# Shaping a minibinder against an AbiEi antitoxin domain protein

The target is an AbiEi antitoxin C-terminal domain-containing protein from the Parcubacteria group, and its sequence here may cover just one domain.

Target sequence: MVKKMNPLIVQQKLLESNVAIFSPREFQRIFSTSPLAVSKFIGRYTQKKFFLKLKNGLYCLASIKPSVFVVANKIYQPSYISLESALSFYNIIPEKTYSITSISSKATRSFMAMDQDFSYNKIKKKLFTGYCLIEKNNEKFLIAEPEKALMDYLYYLSRKKTELNDRLDVSHLIKKKIRQWQKLFNDSQIDNLVSKLYDDARAN

Starting minibinder: MKSETFIEQIARIQFEQVIRNNESKEQAIRQARAWLEFWREELEGDDDDDDDDDDDDDDDDEAYRAVIEAFEKLLKEYEQ

The predicted pose of the binder on its target:
């Protein structure tokens, strides 16, 4: 039986089902309705700014936006939050990041959604690891472990794709994990950067 | 002690997002009023639908009035 859809019923159902980001196919499945009805409804209420279009085929409620990390995980896959965004999340750097930075095993790309820049930075497939699922505020997202986020950052710093943040705080990172990552990256430039960071921390 | 209805919870969640997403109180108030207008327009109906409206709108009207009332209450409290 086709259910009658209106914005209030749809919002209620999406919240009850814990669906923060949806595709037209997922919407069709949730409401058990035709593709045409879905297309018309999503189109109408995106125009009315009830839905926010994140990219072709991905939408959310404009009034209840998911966190930028959840959005980042969904826009371009496979990916995990890393680099400056992860460093900021762990308080390894003091700044809030302007761009949401992720690592992917696929081609480097950027997207704009919710007035926010999302960058996806390619890494070798063997280095696409060292991330975990974190739950915060009833949202789940993939993010690099603290030590891996630093290593991903140093990988890009050594290739002059970013600049040194001279306020990096490595004091709470586990050196054993850093050494294990150094072995996997197997890169003398990264090793030199690690050594310099810990020499600078000792000098303080 | 009254429990908050689901509609009242939806209004509260939306209003909290309005406050969080705006840099100033004045911008938050403008966005909150835009949401009130959205819900009021949905309550009144829209004749740009190419399908005829269903005759069983009464329950929808009550729900729309509830979300509007809850949002108005939150906005009045915030403006003070």
């Amino acid at each position: 039986m086709v259910k009658k859809m209106n914005p209030l019923i749809v919002q209620q159902k999406l919240l009850e089902s814990n669906v923060a980001i949806f595709s037209p196919r997922e919407f069709q499945r949730i409401f058990s309705t035709s593709p045409l009805a879905v297309s018309k409804f999503i189109g109408r209420y995106t125009q009315k700014k009830f839905f926010l279009k994140l990219k072709n085929g991905l939408y959310c409620l404009a009034s209840i936006k998911p966190s930028v990390f959840v959005v980042a995980n969904k826009i371009y896959q496979p990916s995990y939050i890393s680099l400056e965004s992860a460093l900021s999340f762990y308080n390894i750097i003091p700044e809030k990041t302007y761009s949401i930075t992720s690592i992917s095993s696929k081609a480097t790309r950027s997207f704009m959604a919710m007035d926010q820049d999302f960058s996806y930075n390619k890494i070798k497939k063997k280095l696409f690891t060292g991330y975990c699922l974190i739950e915060k505020n009833n949202e789940k997202f993939l993010i690099a472990e603290p030590e891996k986020a630093l290593m991903d950052y140093l990988y890009y710093l050594s290739r002059k794709k970013t600049e040194l943040n001279d306020r990096l705080d490595v004091s709470h990172l586990i050196k054993k994990k850093i050494r294990q990552w150094q072995k996997l990256f197997n890169d003398s430039q990264i090793d030199n950067l690690v050594s310099k960071l810990y020499d600078d921390a000792r000098a303080n | 002690m009254k429990s908050e209805t689901f509609i009242e919870q939806i209004a509260r969640i939306q209003f909290e997002q309005v406050i969080r997403n705006n840099e100033s109180k004045e911008q938050a108030i403008r966005q909150a009023r835009a949401w009130l207008e959205f819900w009021r327009e949905e309550l009144e109906g829209d004749d740009d639908d190419d399908d005829d409206d269903d005759d069983d709108d009464d329950d929808d009207d009550e729900a729309y009035r509830a979300v509007i009332e809850a949002f108005e209450k939150l906005l009045k409290e915030y403006e003070q």

The site combines helices and loops. The target offers nonpolar surface at P7, L8, Y45, F50 and I64, polar groups at N6, Q11, Q12 and S63, and positive charge at K4, R44 and K48. The 80-residue binder has three helices, with an aspartate-rich loop between the second and third.

All structures and binding effects here come from computation, not measurement. Each variant is made from the best design so far, called the template, and compared with it.

## Helices 1 and 3 along the site

The first variant is I7M+I10E. In helix 1, I7 grazes target L8, while I10 rests against target Q11. When the pair is introduced into the template, predicted binding declines sharply, and no reliable pose emerges. Partly burying a charge at position 10 may be costly, but the two mutations cannot be separated.

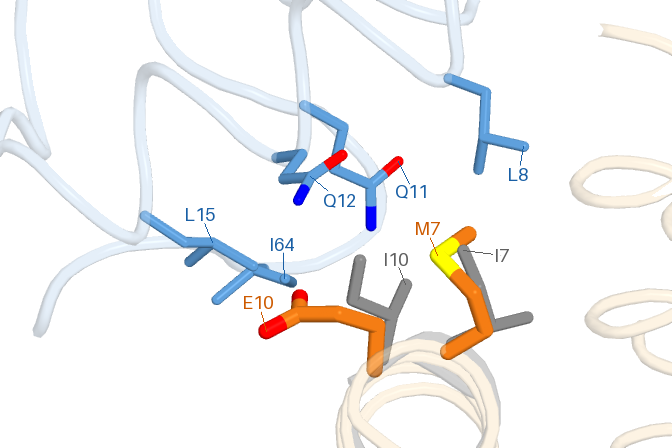
I7M+I10E overlaid on the template's pose near target L8, Q11 and Q12, with old side chains gray, new ones orange and target residues blue. Throughout, dashed lines are the polar contacts of just the one model drawn; the text follows the consensus of the predictions, so the two can differ.

Next comes Q17N+A63N. Q17 lies against target S63 and I64, and A63 in helix 3 just reaches target L8. The pair renders the binder more potent in the prediction and becomes the template. N17 keeps only the contact with target S63, while binder N63 still grazes target L8. A shorter amide may fit better beside the target loop, though the contacts do not explain the gain or show which mutation supplies it.

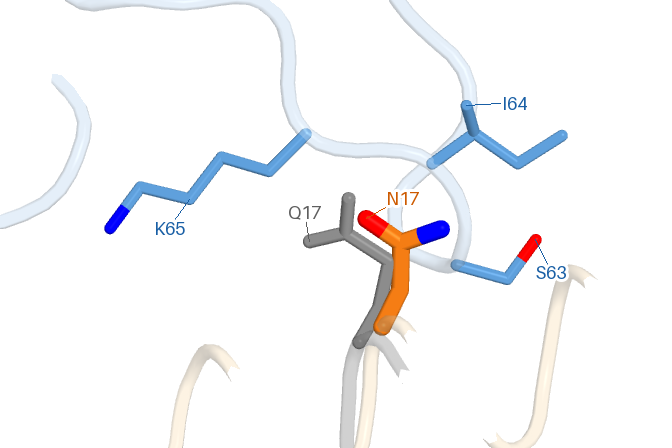
Q17N beside target S63, I64 and K65.

## Helix 2 and outlying positions

W39F changes a helix 2 tryptophan that sits against target P7 and L8. After this mutation, predicted affinity is far lower. The complex cannot be modelled with confidence. Phenylalanine is still aromatic, but its smaller ring probably covers this nonpolar patch less fully than the indole does.

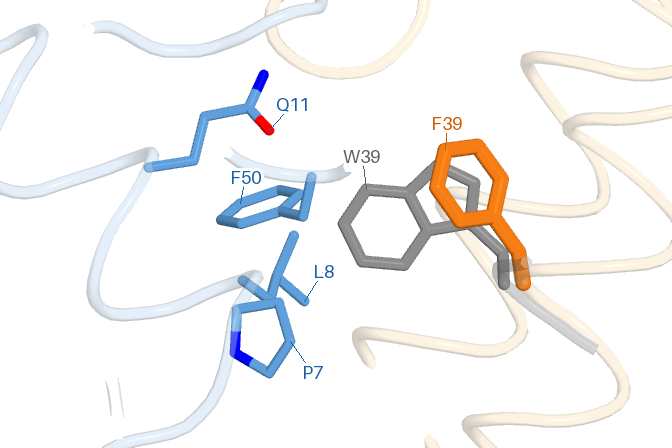
W39F overlaid on the template's pose near target P7, L8 and F50.

Q9R+W39F pairs that substitution with a change at Q9, which has no lasting target contact. When both enter the template, computed binding falls steeply, again without a dependable pose. Losing the tryptophan is likely enough to account for this.

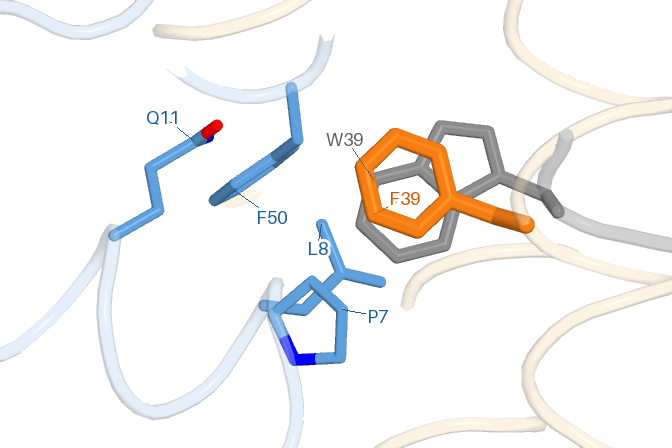
W39F with target P7, L8, Q11 and F50.

E79Q removes a charge near the end of helix 3, where E79 makes no persistent contact. It renders the binder neither more nor less potent in the model, and the template stays. Q79 is also clear of the target, which probably explains the indifference.

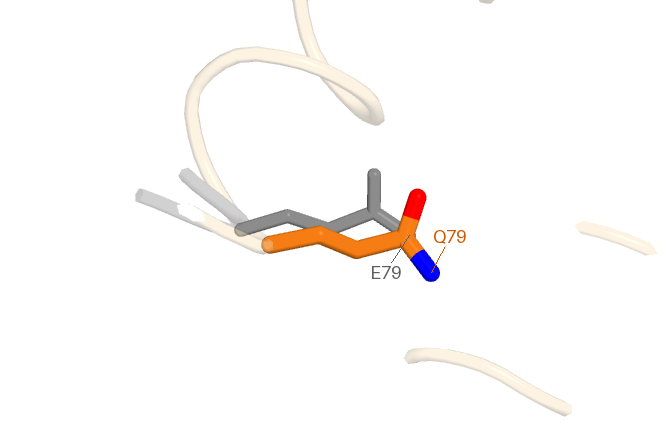
E79Q, with no target residue near enough to draw.

E42D shortens a glutamate that leans on target P7 and Y45, hydrogen-bonds to that tyrosine and forms a salt bridge with target K48. After the mutation, expected affinity is much lower, and no clear pose remains. Aspartate keeps the charge but lacks one methylene, so it plausibly cannot reach the same partners.

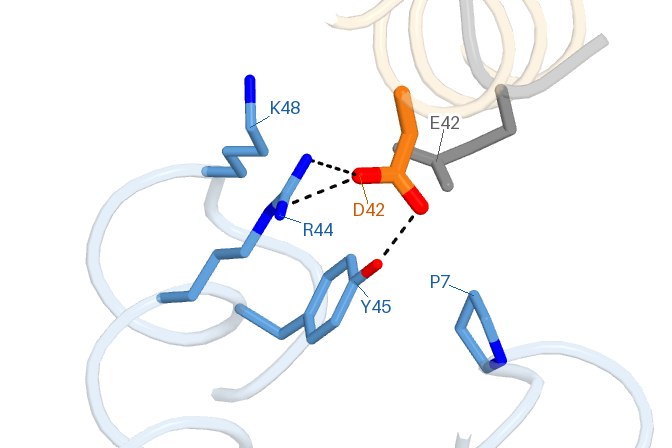
E42D among target P7, R44, Y45 and K48.

E42P+D46E+Y64F replaces the same glutamate, along with D46, which skims target R44 and K48, and Y64, which contacts target L8. When these are introduced, modelled binding declines greatly and the binder's placement becomes uncertain. Proline is a reasonable suspect because it removes the carboxylate and disrupts helical hydrogen bonding, but this variant does not isolate it.

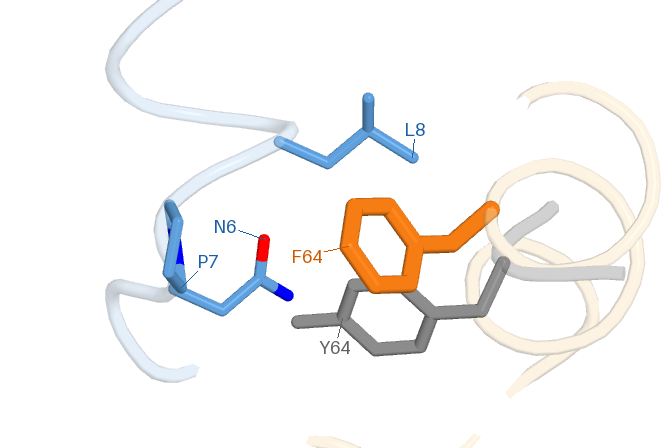
Y64F overlaid on the template's pose near target N6, P7 and L8.

W39F+D51S combines the smaller ring beside target P7 and L8 with the loss of a loop aspartate that salt-bridges to target K4. The pair renders the binder far less potent by prediction, with no trustworthy pose. Since W39F alone does likewise, little can be learned about D51S.

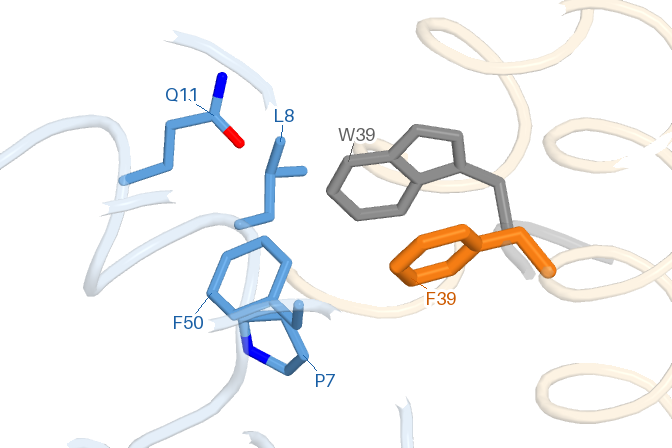
W39F superimposed on the template's pose beside target P7, L8 and F50.

## Polar contacts and the interface rim

N17R puts a long, positive side chain where asparagine meets target S63. After this change, computed affinity is far lower. R17 contacts target I64 and hydrogen-bonds to the backbone of target K65, but the pose shifts and binder I13 loses its hold on target I64. Accommodating arginine seems to cost more than the new bond returns.

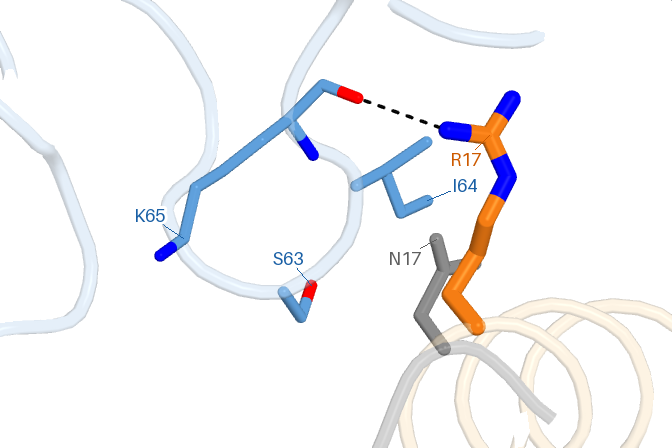
N17R beside target S63, I64 and K65.

E42K reverses the charge of the glutamate that engages target P7, Y45 and K48. When it enters the template, predicted binding drops severely, leaving no credible pose. Lysine probably repels target K48. Together with E42D, this suggests that the position needs both negative charge and reach.

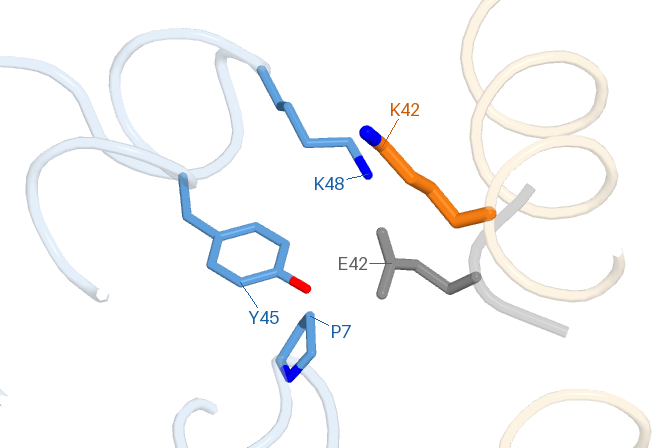
E42K overlaid on the template's pose near target P7, Y45 and K48.

In F6M+Q9R+D55E, only F6 starts with a stable contact, against target Q12. The trio renders the binder more potent in the model and is carried forward. M6 spans target Q12 and E16, R9 brushes target L15, and E55 has no regular partner. Flexible methionine may follow the target helix better than a rigid ring, although no single mutation can be credited.

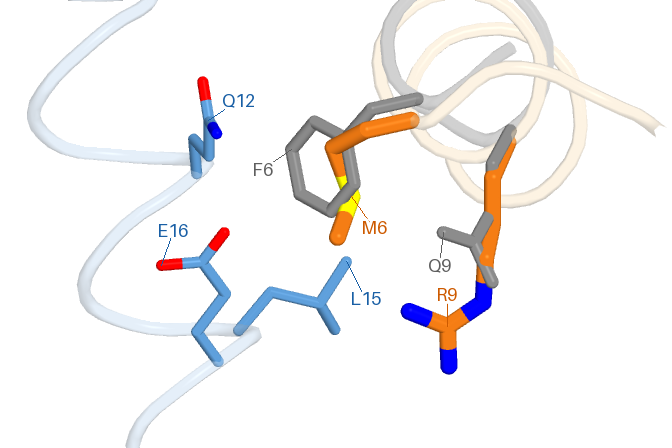
F6M+Q9R facing target Q12, L15 and E16.

## The target's N-terminal segment and I64 loop

Y64F on its own removes the hydroxyl from a tyrosine that hydrogen-bonds to target N6 and rests on target L8. After the mutation, predicted affinity is higher, and this variant becomes the template. F64 lies against both of those target residues.

Elsewhere, binder Q14 and N17 gain contact with target I64, and N17 hydrogen-bonds to the backbone of target K65. Binder M6, N17 and F38 lose contact with target E16, S63 and K48, respectively. Dropping the hydroxyl may let the whole interface settle more favorably. The benefit was hidden in E42P+D46E+Y64F, which shows how a combination can mask a useful mutation.

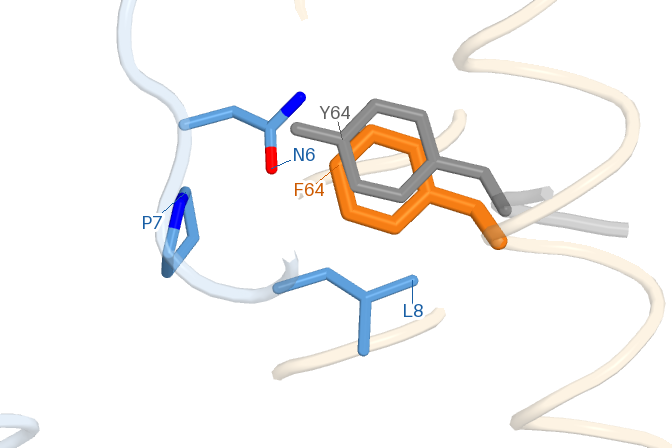
Y64F beside target N6, P7 and L8.

I10V+D47E+F64Y trims I10, which nestles among target L8, Q11 and Q12, lengthens the unengaged D47, and restores the hydroxyl beside target N6 and L8. When these are introduced, computed binding declines. V10 no longer reaches target L8, E47 stays unengaged, and Y64 keeps the ring's contacts. Binder M6 regains target E16, but I7 loses target L8, Q14 loses target I64, and N17 loses its backbone hydrogen bond. Undoing Y64F likely contributes, and the smaller valine may too.

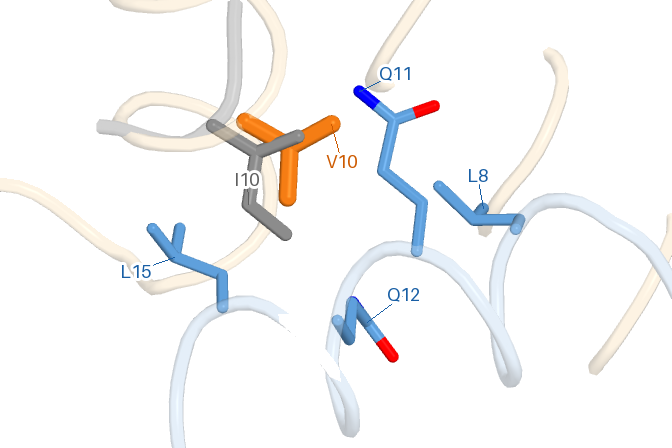
I10V among target L8, Q11, Q12 and L15.

D54Q neutralizes a loop aspartate that has no consistent partner on the target. It leaves the binder about equally potent by prediction and is not kept. Q54 now touches target K4, but a contact from a presumably flexible loop may be worth little.

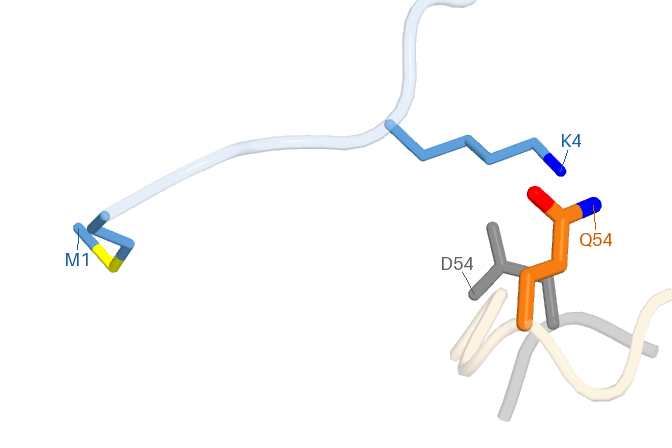
D54Q near target M1 and K4.

I7P+I10V+I13V alters three helix 1 isoleucines. I7 contacts target L8, I10 meets target L8, Q11 and Q12, and I13 bridges target L15 and I64. After these mutations, expected affinity is lower. The new proline has no stable contact, V10 loses target Q12, and binder Q14 loses target I64, while V13 keeps its partners. Smaller side chains and proline's strain on the helix could both be responsible.

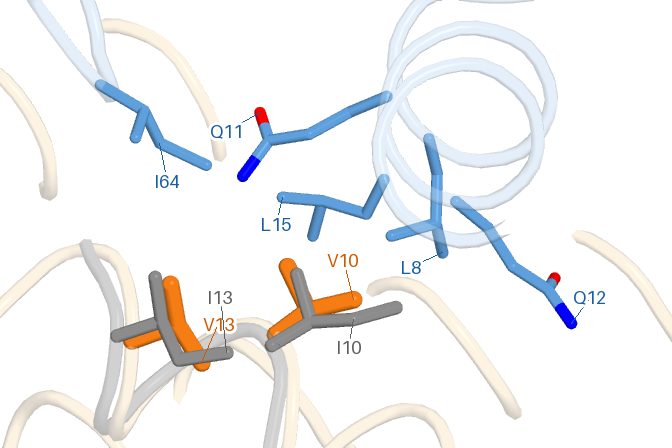
I10V+I13V facing target L8, Q11, Q12, L15 and I64.

I10W+N17H+D60Q changes I10, beside target L8, Q11 and Q12; N17, which engages target I64 and the K65 backbone; and D60, which hydrogen-bonds to target N6. When all three enter the template, modelled binding declines sharply. The binder adopts a different pose, with W10 against target S105, K125 and F128, and Q60 grazing that lysine. H17 contacts target G130 and W181 and hydrogen-bonds to target E145. The larger residues may no longer fit the original site, though their separate effects are unknown.

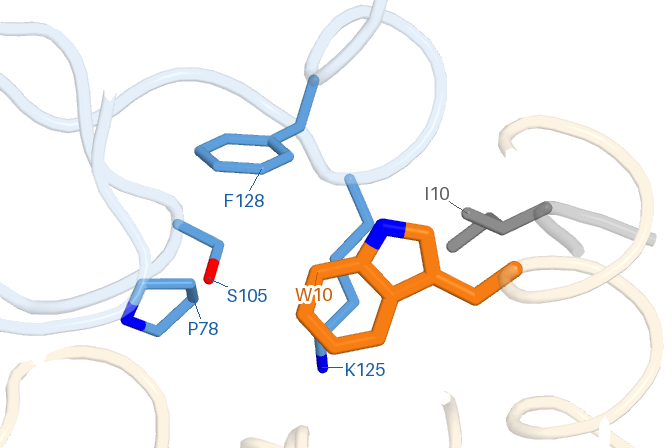
I10W near target P78, S105, K125 and F128, with the template overlaid on the variant's pose.

## The whole interface

The best design carries Q17N+A63N, F6M+Q9R+D55E and Y64F. It is predicted to bind far better than the starting design, with a confidently modelled interface.

Final sequence: MKSETMIERIARIQFENVIRNNESKEQAIRQARAWLEFWREELEGDDDDDDDDDEDDDDDDENFRAVIEAFEKLLKEYEQ

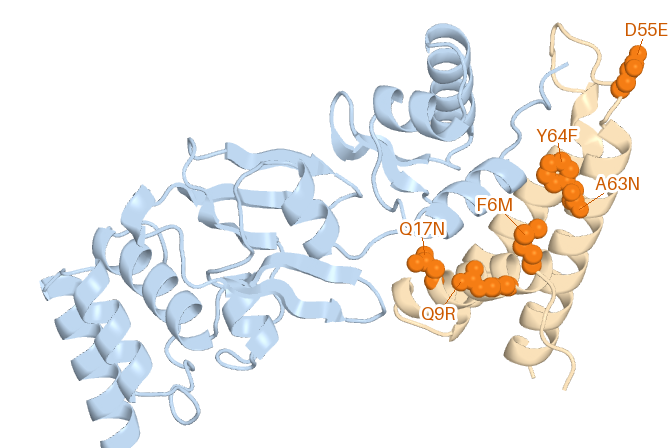
The final complex, with the target pale blue, the binder pale orange and side chains that differ from the start as orange spheres.

On helix 2, the predictions favor a large indole at W39, over target P7, L8 and F50, and a full-length glutamate at E42, reaching target Y45 and K48. Binder W35 and F38 add aromatic packing around target F50, though neither is varied here.

On helix 1, they favor keeping isoleucines at positions 7, 10 and 13 and a compact amide at 17, while methionine is accommodated at 6. Most of this evidence comes from combined mutations. On helix 3, phenylalanine is preferred over tyrosine at position 64, against target N6 and L8.

The changes to avoid, by these predictions, are shrinking W39, shortening E42 or reversing its charge, and placing arginine at 17. Prolines in the contacting helices and charged or bulky residues at 10 are also suspect. Neutralizing the peripheral D54 or E79 makes little predicted difference.